Q: What surface of the target does this nanobody cover, and where do its contacts come from?

The target, a stress responsive A/B barrel domain protein from Solobacterium: MIRHIVMFKLQAENHEESLKEAVTLAKTLTGLEEVASGEVVCNHKDADPTNYDFALVFDFVSFAALGAYQVHPEHLKLKALLKDKIQARSCVDYEI

The starting nanobody: QVQLVESGGGLVQAGGSLRLSCAASGFTYDDYVDAWFRRAPGKEREFVAAISSSGDITYYTDSVKGRFTISRDHAKNTVSLQMNSLRPEDTAVYYCARIVAPDGDSAGRLKTYWGQGTRVTVSA

This is the structural model for those sequences.
């Protein structure tokens, strides 16, 4: 099982709307057959506001499944949505 | 006990319209996304459209954008998919899904609840 963790920091412009859109789309991605299971989490309202804004924690049965997910049209929609809205992105993939 | 029940499927000629409906019952969570997925014969399940619990955020796969409209009736706890300008390639079993986040602001693993599916056949 491969765990894919990616965190995003969004631009200040239209931040609340951008966060709602991204989180909504990210949650629907857990319905794709390539995704074994997943979480979409947001920085807590009482946490340091300079932290990343939200993260995906998705599990895949293999790196082949992760690769298929990364080129999936619906995942590419998330990338396109975020392209002009992110300040930072960090990612780690590891075996569990 | 939570339940999703689809209705509105059927046989229609290309260019025609159908309206799918999904009735949700027994859910107690406030943070969720409703979606339609479809499975054509011999293919993997594909995403069609999604709507946030408030109804203010919607998403569509490219092949249905401009033809399909997802909407929510809060009073009836239903989500609908209006399908216009139907094409033979829209032929599939359509599944309603509710993707539930844990209570309020808490993090947790998403759980997807699925309906039984409703068949849509679009003849040439």
């Amino acid at each position: 099982m491969i765990r894919h963790i990616v965190m995003f920091k969004l631009q200040a412009e239209n931040h609340e709307e951008s966060l709602k859109e991204a989180v909504t789309l990210a949650k629907t991605l857990t319905g794709l057959e390539e995704v074994a299971s997943g979480e979409v989490v947001c920085n807590h309202k009482d946490a340091d506001p300079t932290n990343y804004d939200f993260a995906l924690v998705f599990d895949f049965v293999s790196f082949a499944a992760l690769g298929a997910y990364q080129v999936h049209p619906e995942h590419l929609k998330l990338k396109a949505l975020l392209k002009d809205k992110i300040q930072a992105r960090s990612c780690v993939d590891y075996e569990i | 006990q939570v339940q999703l029940v689809e209705s509105g499927g059927g046989l229609v000629q290309a260019g025609g319209s159908l309206r799918l409906s999904c009735a949700a019952s027994g859910f107690t969570y406030d943070d969720y996304v409703d979606a339609w997925f479809r499975r054509a014969p011999g293919k993997e399940r594909e995403f069609v459209a999604a709507i946030s619990s408030s109804g203010d955020i919607t998403y569509y796969t490219d092949s249905v954008k401009g033809r399909f409209t997802i909407s929510r009736d809060h009073a009836k706890n239903t989500v609908s998919l209006q399908m216009n300008s139907l094409r033979p390639e829209d032929t599939a079993v359509y599944y309603c899904a509710r993707i539930v986040a844990p209570d309020g602001d808490s993090a947790g693993r998403l759980k997807t609840y699925w309906g039984q599916g409703t068949r849509v056949t679009v003849s040439a």

A: It covers the target's helical stretch from K20 to G31, the acidic loop and strand that follow, and a second helix bearing E74 and K77. All three CDR loops and the framework take part. Numbering is sequential along each chain. None of these binders has been made or assayed, so structures and outcomes alike are predictions.

Q: The first design carries R109->T in CDR3. The arginine forms a salt bridge with target D59, hydrogen-bonds to S37 and lies against G38 and E39, near the like-charged R3. What happens?

A: It scores far below its parent, the starting sequence, and no reliable binding pose emerges. Threonine is short and neutral, so it probably cannot replace the link to target D59.

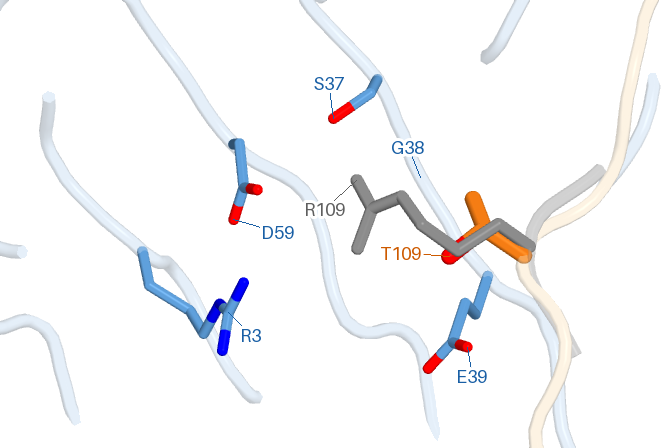
R109->T is overlaid on the parent's pose, with the old side chain gray, the new one orange, and target R3, S37, G38, E39 and D59 blue. These views use one predicted model apiece and draw its polar contacts as dashes; the text counts only contacts that most of the models share.

Q: What about D31->K/A50->D? In CDR1, D31 pairs with target K27, while A50 in CDR2 rests on target T28.

A: This design falls far below the parent, with no convincing placement. Lysine may repel target K27, and aspartate may bury a charge against T28, but the two effects cannot be separated.

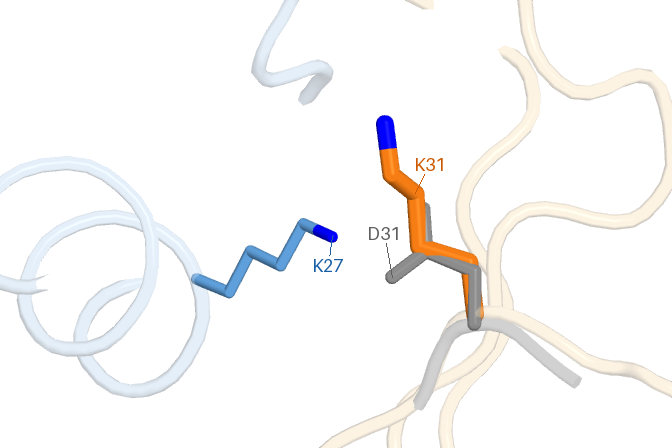
D31->K is overlaid on the parent's pose beside target K27.

Q: I99->L/R109->H changes two CDR3 residues, one touching target K27 and one bridging to target D59. How does it fare?

A: Far below the parent, and its position is uncertain. Histidine is shorter than arginine and mostly uncharged, which could cost the salt bridge, though leucine's different branching may also matter.

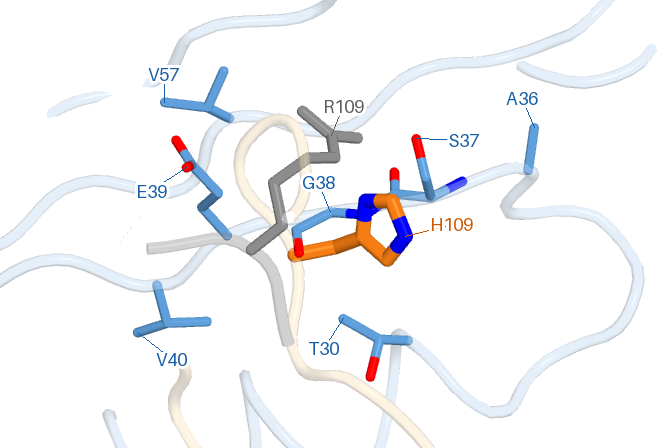
R109->H is overlaid on the parent's pose near target S37, G38, E39 and V57.

Q: A101->D/T112->L is also in CDR3. A101 has no stable contact, and T112 only grazes target T30. What follows?

A: The design scores far above the parent and takes its place, so both mutations carry forward. L112 settles against target T30, D101 has no steady partner, and binder Y59 loses contact with target L81. Better nonpolar packing is a plausible reason, although neither mutation is isolated.

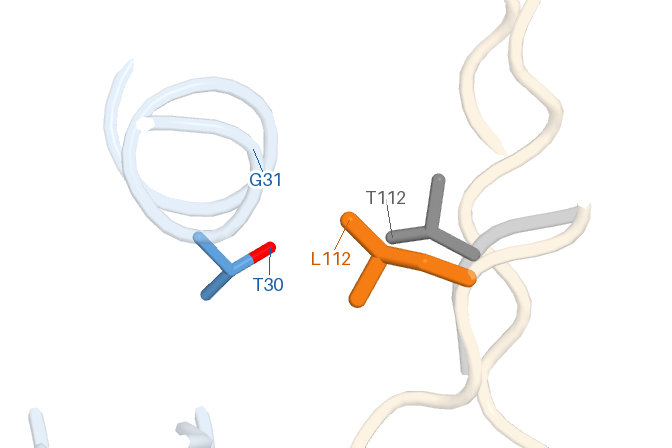
T112->L is shown with target T30 and G31.

Q: In this new parent, binder R109 bridges to target E39 and D59 and hydrogen-bonds to the backbone of S37 and V57. What does R109->Q do?

A: It lands far below the parent, without a dependable pose. Glutamine can donate hydrogen bonds but has no charge, which suggests that polarity alone is insufficient.

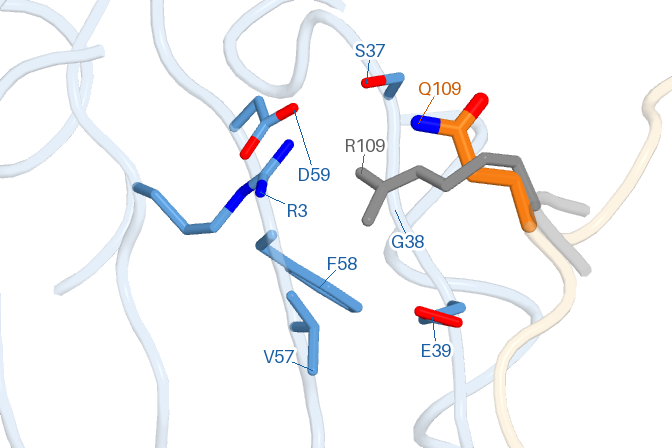
R109->Q is shown with target S37, E39, V57 and D59.

Q: And R109->K, facing those same acids and backbone groups?

A: It scores about level with the parent, which keeps its arginine. Lysine retains the salt bridge to target D59 and stays near R3, but loses the other contacts. A positive charge reaching D59 therefore seems to matter most.

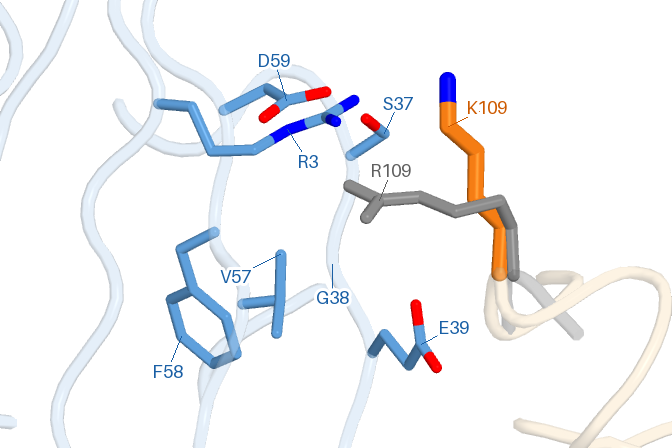
R109->K is shown with target R3, S37, E39 and D59.

Q: In CDR2, I57 lies against target K20, E21 and T24. How does I57->Y compare?

A: It comes out far below the parent and cannot be placed with confidence. The aromatic ring may be too bulky for this spot against the helix.

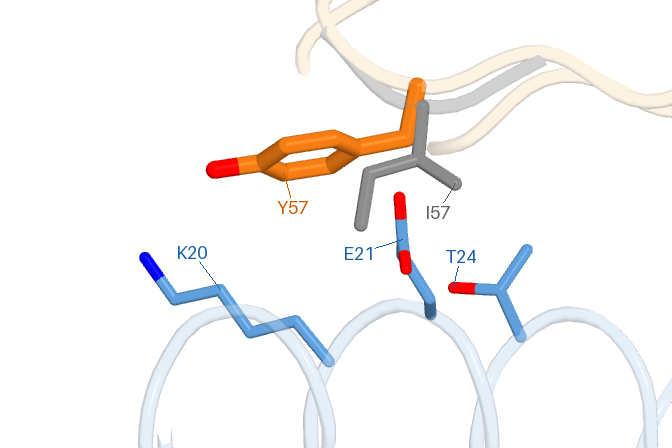
I57->Y is overlaid on the parent's pose beside target K20, E21 and T24.

Q: What does R109->T do in the current parent, where the arginine reaches both target E39 and D59?

A: Again the design scores far below, with no trustworthy pose. Binder D101 and L112 apparently cannot compensate for the missing positive charge.

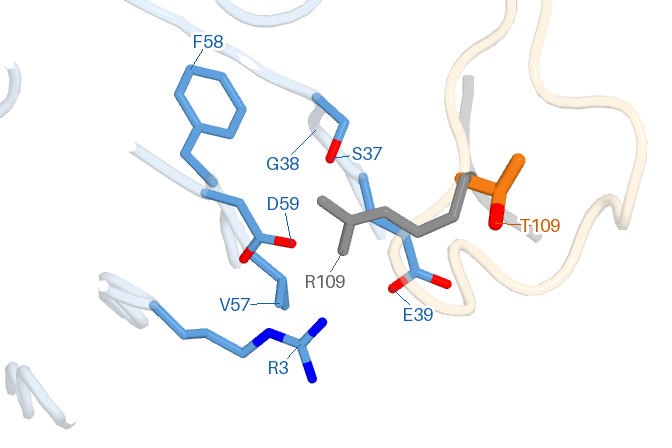
R109->T is overlaid on the parent's pose near target S37, E39, V57 and D59.

Q: S52 in CDR2 just brushes target T24. What comes of S52->R?

A: The design drops far below the parent, and its docking is unresolved. Arginine probably crowds the helix and brings positive charge near target K20 and K27.

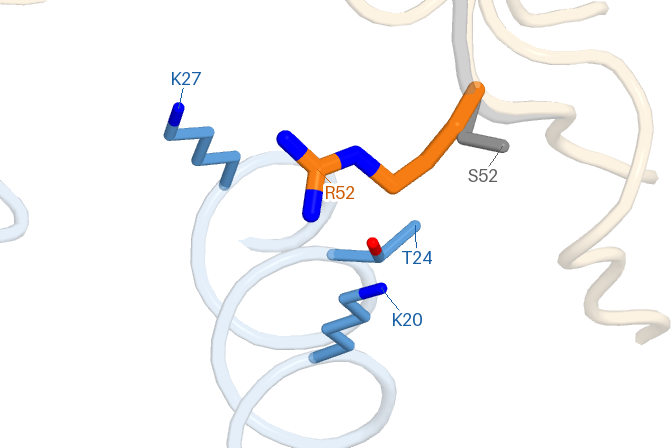
S52->R is overlaid on the parent's pose beside target K20, T24 and K27.

Q: S54->D/L112->D adds two acids. S54 in CDR2 has no lasting contact, while L112 leans on target T30. Where does that rank?

A: Far below the parent, with no credible pose. Replacing a packed leucine with a charged group is a likely cost, but this pair alone cannot assign the blame.

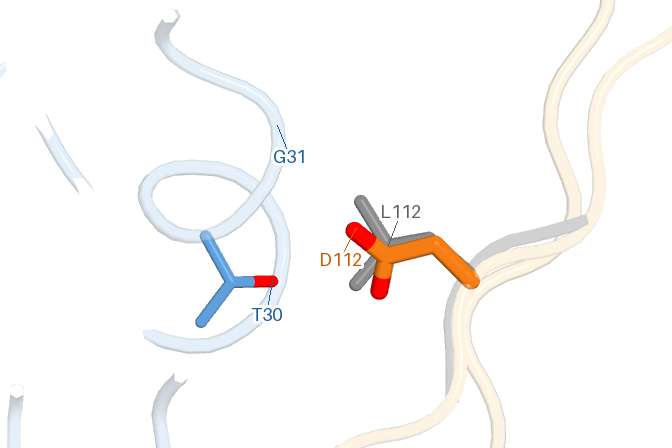
L112->D is overlaid on the parent's pose beside target T30 and G31.

Q: How about V33->Q in CDR1, where valine sits against target T24 and K27?

A: That scores far below the parent and yields no clear binding mode. A longer, polar side chain may fit poorly where compact valine meets the helix.

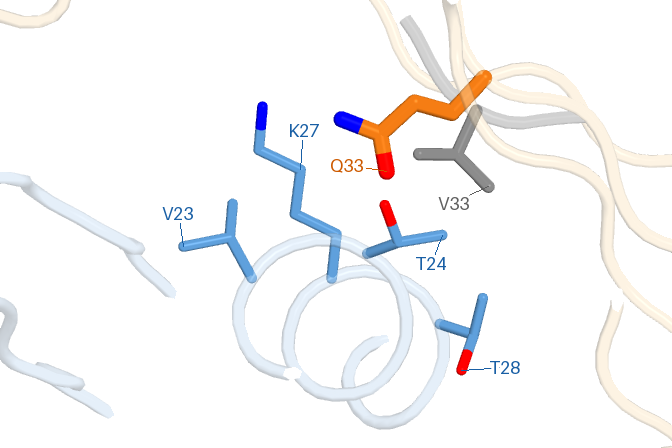
V33->Q is overlaid on the parent's pose near target T24, K27 and T28.

Q: V33->T/I99->F alters that valine along with the isoleucine that also touches target K27. What is the result?

A: It ends up far below the parent, its placement in doubt. Threonine adds a hydroxyl and phenylalanine adds bulk, and either could disturb the packing around target K27.

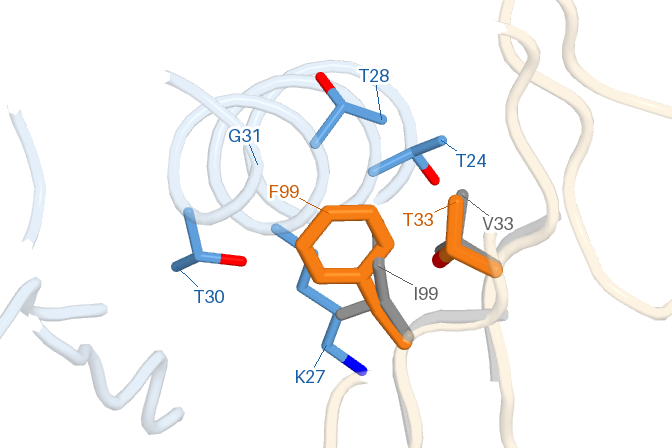
V33->T/I99->F is overlaid on the parent's pose near target T24, K27, T28 and T30.

Q: R109->L puts a nonpolar residue where arginine pairs with target E39 and D59. How does it score?

A: Far below the parent, with no settled pose. Leucine offers packing but no charge, consistent with this site needing a long, positive side chain.

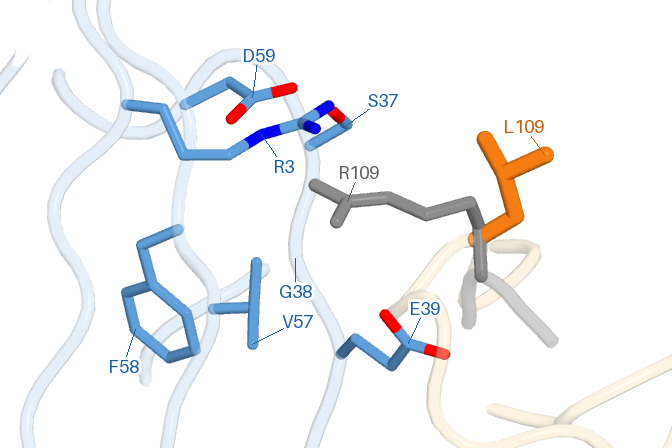
R109->L is overlaid on the parent's pose near target S37, E39, V57 and D59.

Q: I99->V trims one carbon from a side chain resting on target K27. What is the effect?

A: The design scores far below the parent, and no firm pose is predicted. Isoleucine may fill this space closely, though the contacts do not explain so large a drop.

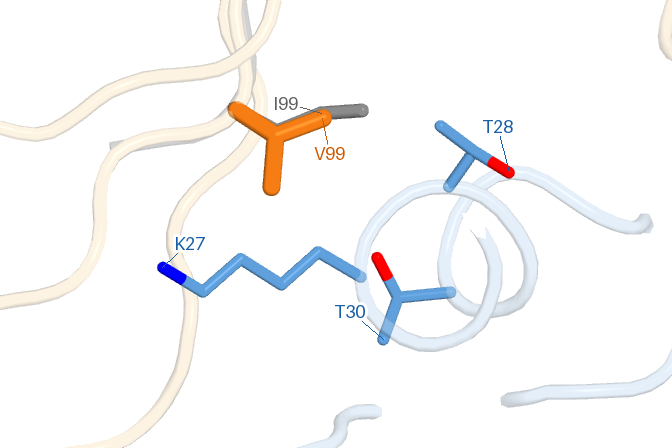
I99->V is shown with target K27, T28 and T30.

Q: Binder Y59 in CDR2 touches target L25. What happens with Y59->N?

A: It scores below the parent. Asparagine still meets target L25, but binder A50, D62 and I99 lose their respective contacts with target T28, K77 and K27. Binder K65 also comes near the like-charged target K77. The tyrosine ring may help seat the wider interface.

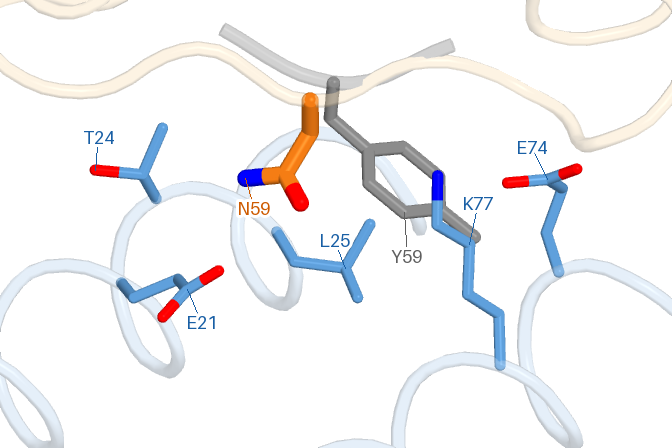
Y59->N is shown with target E21, T24, L25, E74 and K77.

Q: And S54->D alone, at the CDR2 serine with no steady partner?

A: This one scores above the parent and is kept. D54 forms a salt bridge with target K20, as does binder D56. Binder D101 now pairs with target K27, and binder I99 gains contact with target T28. The added acid likely complements the helix's lysines. This also points to L112->D as the damaging mutation in the earlier pair.

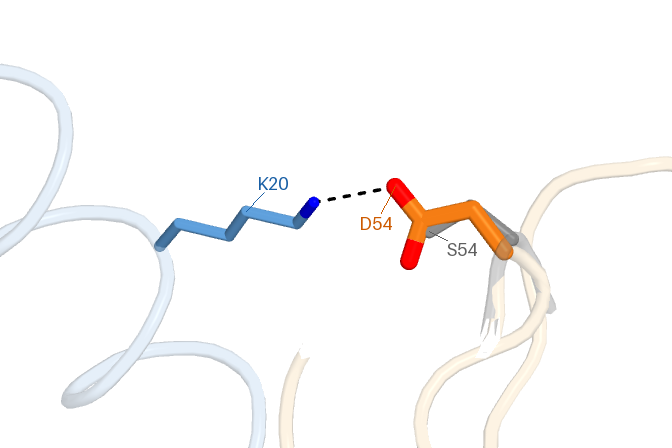
S54->D is shown with target K20.

Q: Which design is best overall?

A: The one carrying S54->D/A101->D/T112->L. It scores far above the start, and its interface is predicted with moderate confidence.

Its sequence: QVQLVESGGGLVQAGGSLRLSCAASGFTYDDYVDAWFRRAPGKEREFVAAISSDGDITYYTDSVKGRFTISRDHAKNTVSLQMNSLRPEDTAVYYCARIVDPDGDSAGRLKLYWGQGTRVTVSA

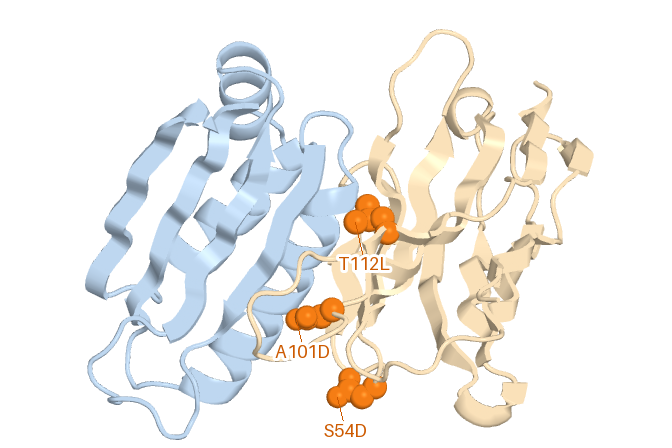
The whole complex shows the target in pale blue and the binder in pale orange, with S54->D/A101->D/T112->L as orange spheres.

Q: What does this target want from a binder?

A: The predictions favor a long, positive side chain at binder position 109, arginine or lysine, reaching target D59. Along the target's first helix, they favor closely fitted packing from binder V33, I57, Y59 and I99, and probably leucine at 112. Acids suit that helix's lysines, with binder D54 and D56 facing target K20, and binder D31 and D101 facing target K27, though only D54 is assessed alone. The unvaried framework adds salt bridges from R39 to target E33 and from D62 to target K77.

On the binder, the predictions argue against neutral residues at 109, tyrosine's bulk at 57, arginine at 52, glutamine at 33, an acid at 112, and smaller side chains at 59 or 99.